# Nanobody mutations against a Nocardioides helix-turn-helix regulator

A loop proline, offering both a nonpolar ring and a backbone carbonyl, was the most distinctive residue of this binding site. It belonged to the target, a helix-turn-helix transcriptional regulator from Nocardioides. Every structure and every effect on binding described here came from computation rather than experiment.

Target sequence: MPETAPPTTPQASSTGAPTDGSTASTLALSAREAQVIGLIVQGLSNDEIAATVFLSINSVKTYIRTAYRKIGVTRRAQAVVWGMTHGFAPDQGNGSRPD

Starting nanobody: QLQLVESGGGLVQPGGSLRLSCAASGFFFFVFKHAWVRQPHGKGLEYIATIYLDGSKTVYSDSVKGRFTISRDNAKNTLYLQMNSLKPEDTAMYYCARLAFRGGKLELSYKGQGTQVTVSS

Residues were numbered sequentially along each chain, not by an antibody scheme. The proline, target Pro90, met nanobody Phe32, Arg98 and Ser109. Each mutant was made from, and compared with, the current lead, initially the starting nanobody.

## Phe28Leu and Phe32Tyr

Nanobody Phe28 lay against target Gly87 and Phe88, and Phe32 against target Gln42 and Pro90. Changing them to leucine and tyrosine was predicted to destabilize the complex. The mutant had no reliable pose, and neither mutation could be blamed alone.

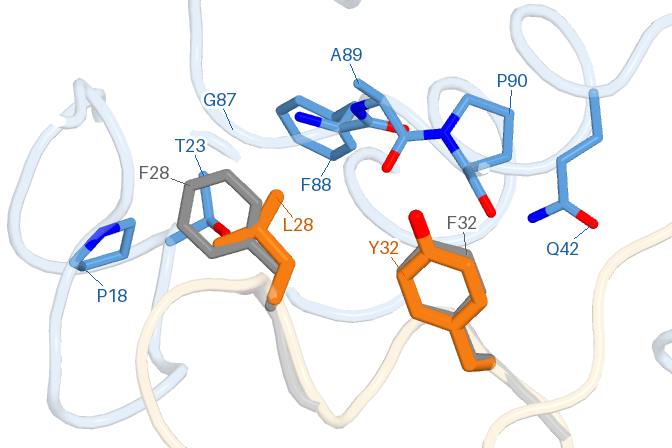
Phe28Leu and Phe32Tyr are overlaid on the earlier pose, with old side chains gray, new ones orange and target residues, including Gln42, Phe88 and Pro90, blue. The close-ups each come from a single predicted structure, whose polar contacts are dashed; the text follows the consensus of the predictions, so the two can differ.

## Phe101Ile

Phe101 packed against target Leu39 and Leu44, with a backbone hydrogen bond to Gln42. With isoleucine there, the nanobody was less likely to bind, by the model. Its placement was uncertain, but a shorter, branched side chain may have covered the leucines poorly.

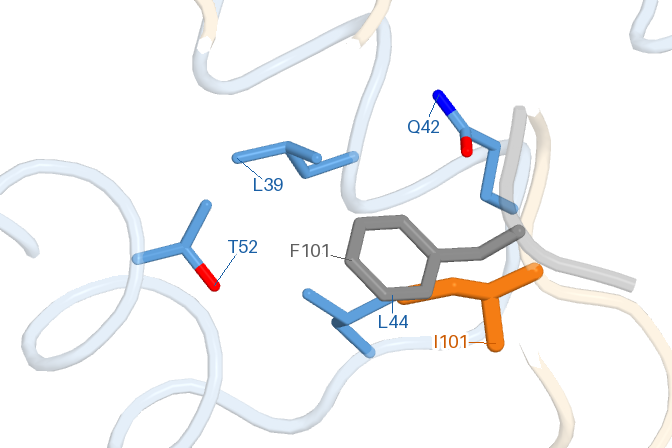
Phe101Ile is shown with target Leu39, Gln42, Leu44 and Thr52.

## Gly104Lys

Lysine replaced Gly104, which had no consistent contact with the target. The mutation was predicted to stabilize the complex greatly, and this mutant became the current lead. The pose shifted, and Lys104 packed against target Glu48 and formed a salt bridge with it. Pairing a long, positive side chain with this acid probably supplied the gain.

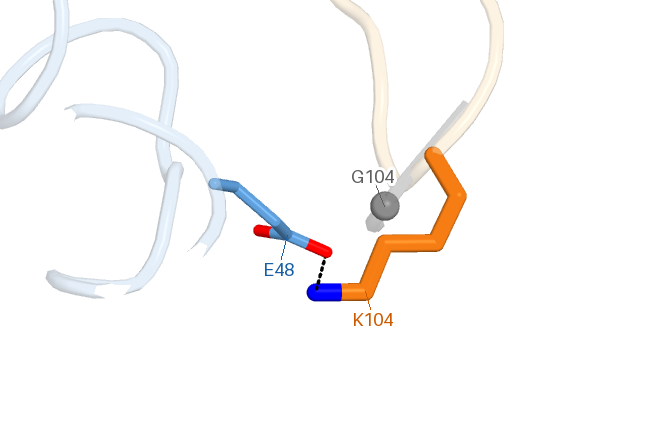
Gly104Lys is shown with target Glu48.

## Gly26Asp

Gly26, also without a steady target partner, became aspartate. By the model, binding was less likely. The pose moved, yet Asp26 found no partner either, so contacts did not explain the loss.

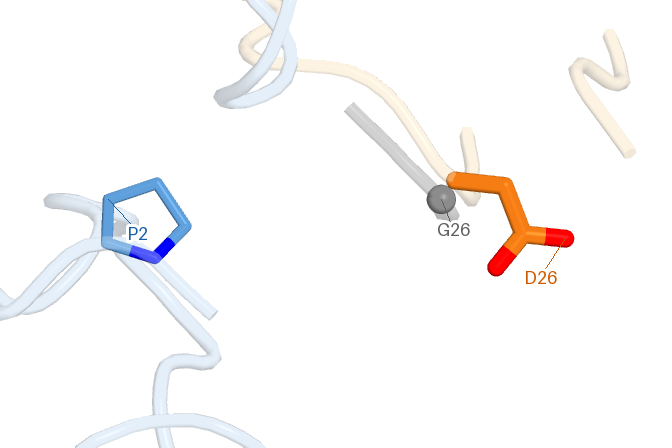
Gly26Asp is shown with target Pro2.

## Lys104Leu and Ser109Leu

Leucines replaced both Lys104, the partner of target Glu48, and Ser109, which hydrogen-bonded to the backbone of target Pro90. Strong destabilization was predicted, and no dependable pose emerged. A leucine side chain could make neither polar interaction, a plausible cause, though the two losses were not separated.

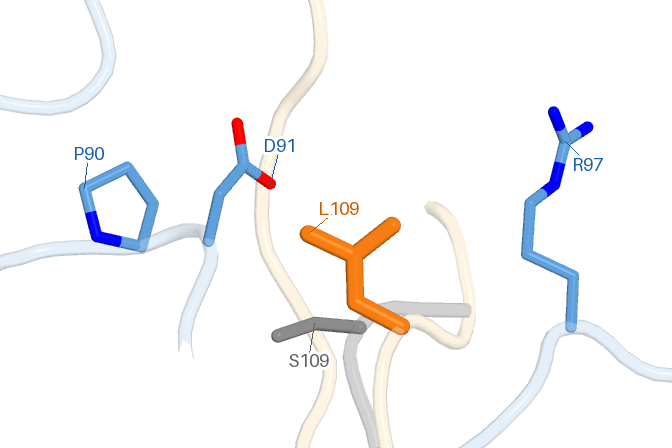
Ser109Leu is shown with target Pro90, Asp91 and Arg97.

## Phe30Glu

Phe30 rested on the target's helical Ala31, Ala34 and Gln35, with a backbone hydrogen bond to Gln35. Glutamate made binding far less likely, by the model. The new contacts were unresolved, but burying a charge against alanine methyl groups was probably costly.

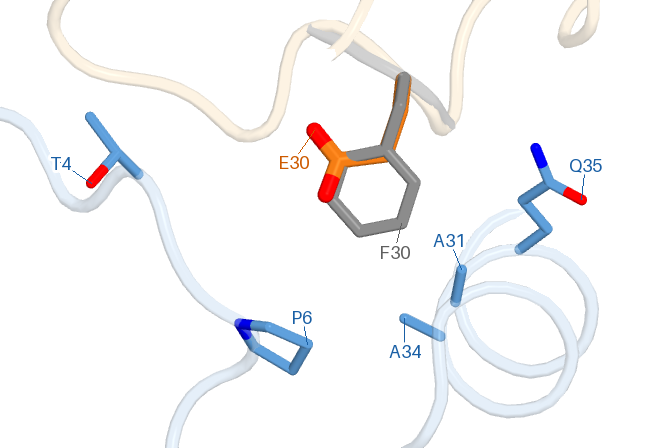
Phe30Glu is overlaid on the earlier pose beside target Ala31, Ala34 and Gln35.

## Phe101Leu and Arg102Ser

In the current lead, Phe101 contacted target Gln42 and Leu44, while Arg102 only grazed target Asp91. Substituting leucine and serine was predicted to destabilize the complex severely. The mutant could not be placed reliably. Losing the ring seemed the likelier cause, although this pair could not establish that.

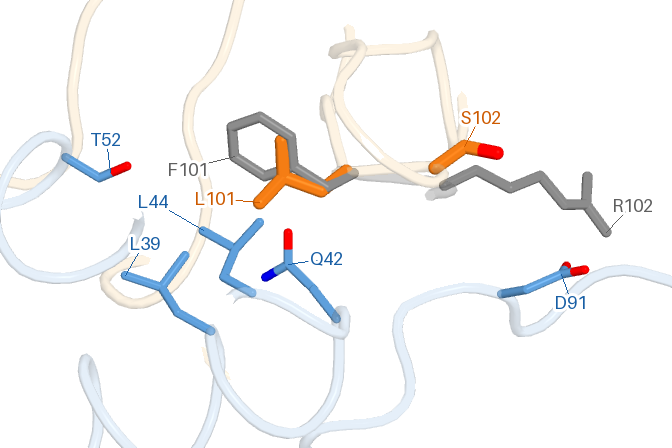
Phe101Leu and Arg102Ser are overlaid on the earlier pose beside target Gln42, Leu44 and Asp91.

## Phe30Trp

Tryptophan enlarged the ring that Phe30 presented to target Ala31, Ala34 and Gln35. The model rated this mutant much less likely to bind and left its pose uncertain. Aromatic character alone was apparently insufficient, perhaps because the indole was too bulky for this helical surface.

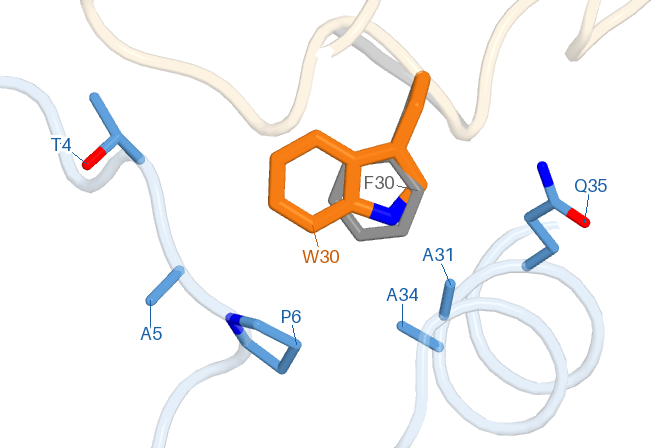
Phe30Trp is overlaid on the earlier pose beside target Ala31, Ala34 and Gln35.

## Ala100Tyr

Ala100, tucked against target Gln42 and Pro90, became tyrosine. The predicted result was a far less stable complex, with no trustworthy pose. A space that suited a methyl group probably could not hold a phenol ring.

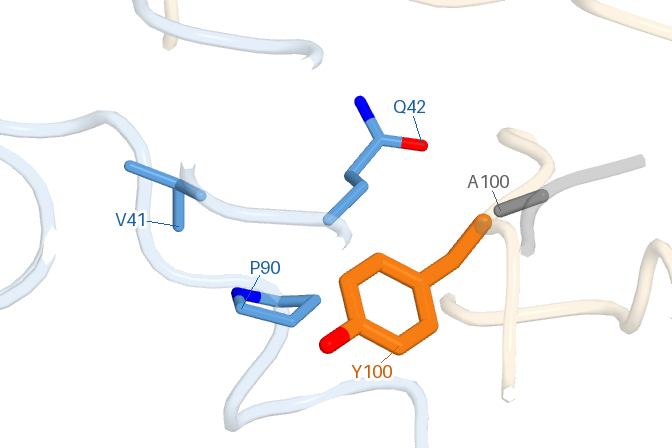
Ala100Tyr is shown with target Val41, Gln42 and Pro90.

## Phe32Ser

Serine replaced Phe32, which also packed against target Gln42 and Pro90. Modelled binding became far less likely. No clear arrangement emerged, but serine presumably lacked the broad nonpolar face that phenylalanine had laid against the proline.

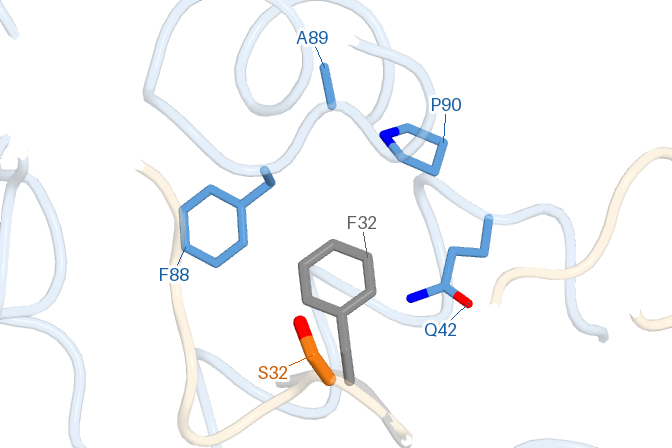
Phe32Ser is overlaid on the earlier pose beside target Gln42, Phe88 and Pro90.

## Phe30Tyr and Lys104Thr

Phe30, on target Ala31, Ala34 and Gln35, became tyrosine, while Lys104, paired with target Glu48, became threonine. Together they were predicted to destabilize the complex sharply, and the pose was unresolved. Threonine could not keep the salt bridge, so the effect of tyrosine's added hydroxyl remained unknown.

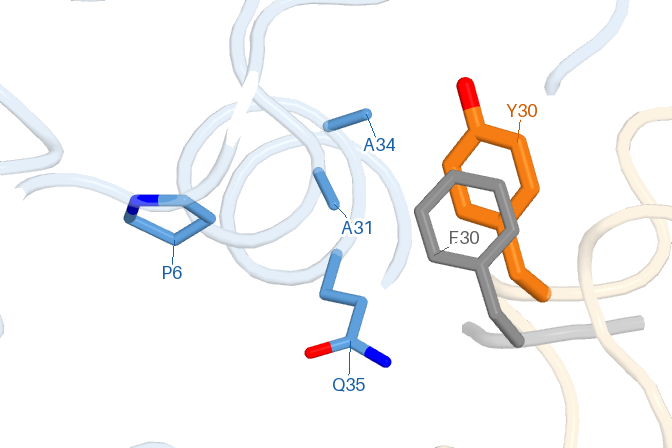
Phe30Tyr is shown with target Ala31, Ala34 and Gln35.

## Phe28Ile and Val31Ile

Isoleucines replaced Phe28, which touched target Gly87 and Phe88, and Val31, which touched target Ala34, Gln35 and Phe88. This mutant was more likely to bind, by the model, and became the current lead, retaining Lys104. In a shifted pose, Ile28 touched only Phe88, and Ile31 kept valine's partners. The extra carbon at position 31 may have filled space between helix and loop, but neither mutation was tested alone.

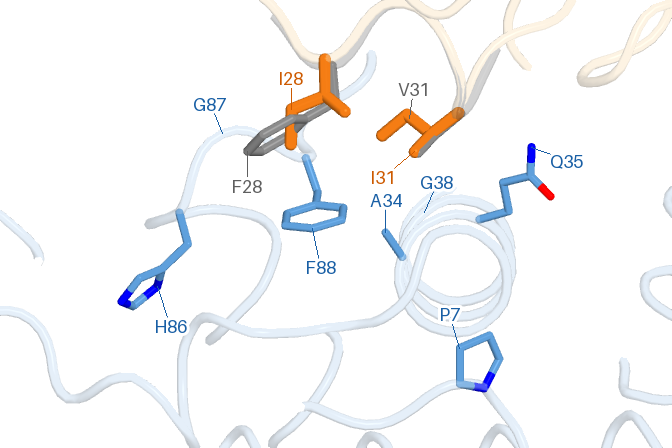
Phe28Ile and Val31Ile are shown with target Ala34, Gln35, Gly87 and Phe88.

## Arg98Val and Arg102Ser

Arg98 hydrogen-bonded to the backbone of target Pro90, whereas Arg102 now had no lasting contact. Exchanging them for valine and serine was predicted to destabilize the complex greatly. The pose was uncertain. Loss of the hydrogen bond was a reasonable suspect, though the mutant also shed two positive charges.

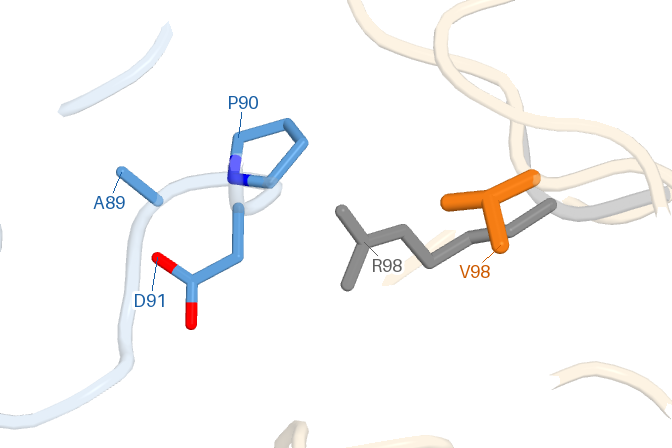
Arg98Val is shown with target Ala89, Pro90 and Asp91.

## Phe101Leu

Phe101, packed against target Gln42 and Leu44, was now changed to leucine alone. By the model, binding was far less likely, and the nanobody found no convincing placement. Since isoleucine had also fared poorly, the site seemed to need the ring's reach or flatness as well as its hydrophobicity.

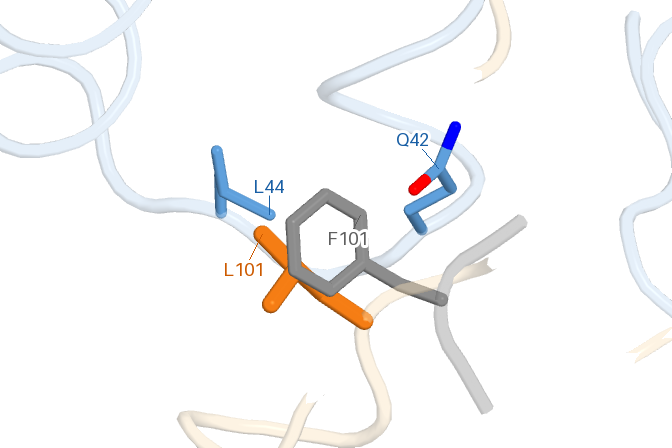
Phe101Leu is shown with target Gln42 and Leu44.

## Ile28Arg

Arginine replaced Ile28, which leaned on target Phe88. Predicted stability was essentially unchanged, so the current lead kept isoleucine. Arg28 still packed against Phe88 and added hydrogen bonds to the backbone of target His86 and Gly87. The cost of desolvating and ordering arginine may have offset those bonds.

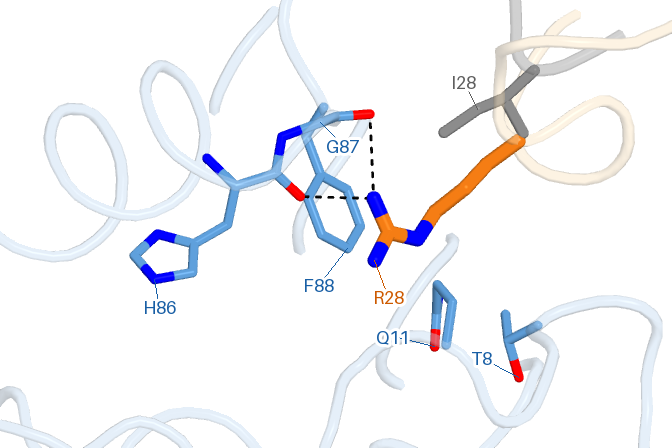
Ile28Arg is shown with target His86, Gly87 and Phe88.

## Tyr52Ser

Nanobody Tyr52, which lay against target Phe54, became serine. The mutation was predicted to stabilize the complex and was kept. Ser52 still touched Phe54, and nanobody Phe101 gained a contact with target Thr52. The smaller side chain may have let the neighboring surfaces settle closer.

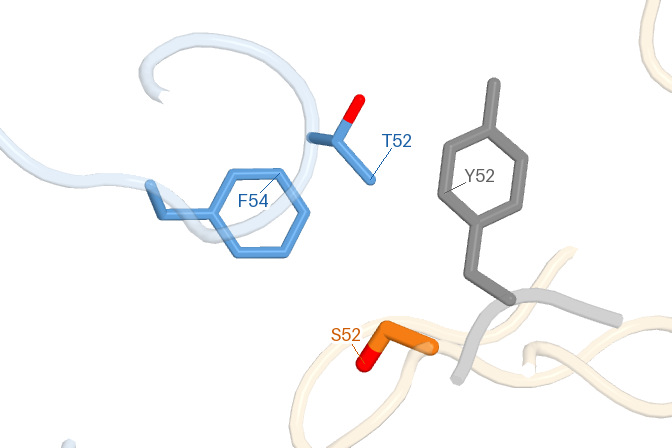
Tyr52Ser is shown with target Thr52 and Phe54.

## The resulting design and the target's preferences

The best design carried Phe28Ile, Val31Ile, Tyr52Ser and Gly104Lys. By the model, it was far more likely to bind than the starting nanobody.

Final sequence: QLQLVESGGGLVQPGGSLRLSCAASGFIFFIFKHAWVRQPHGKGLEYIATISLDGSKTVYSDSVKGRFTISRDNAKNTLYLQMNSLKPEDTAMYYCARLAFRGKKLELSYKGQGTQVTVSS

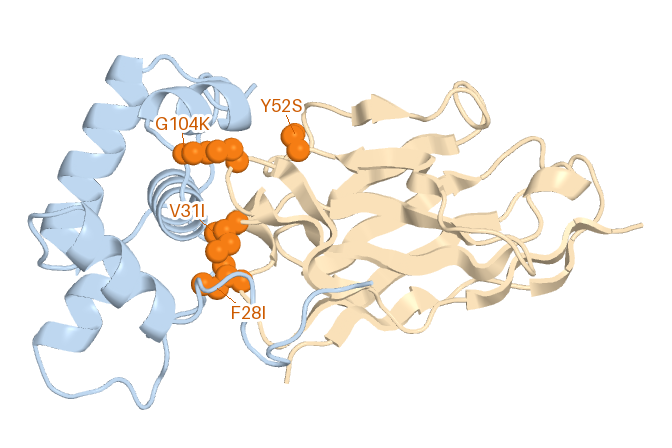
The whole final complex is shown with the target pale blue, the nanobody pale orange and the side chains that differ from the start as orange spheres.

The predictions favored a nanobody with three phenylalanines at the interface: Phe30 on the target's Ala31, Ala34 and Gln35, Phe32 on its Gln42 and Pro90, and Phe101 on its patch around Leu39 and Leu44. They also favored a positive side chain at position 104, facing target Glu48. The hydrogen-bond donors Arg98 and Ser109, directed at the target's Pro90 backbone, appeared worth keeping, although each was changed only in a double mutant.

Small side chains were preferred at nanobody positions 52 and 100. Isoleucines at 28 and 31 were favored as a pair near target Phe88, and position 28 accepted arginine about equally well. The predictions argued against glutamate or a larger ring at 30, serine at 32, aliphatic replacements at 101, a bulky ring at 100 and aspartate at 26.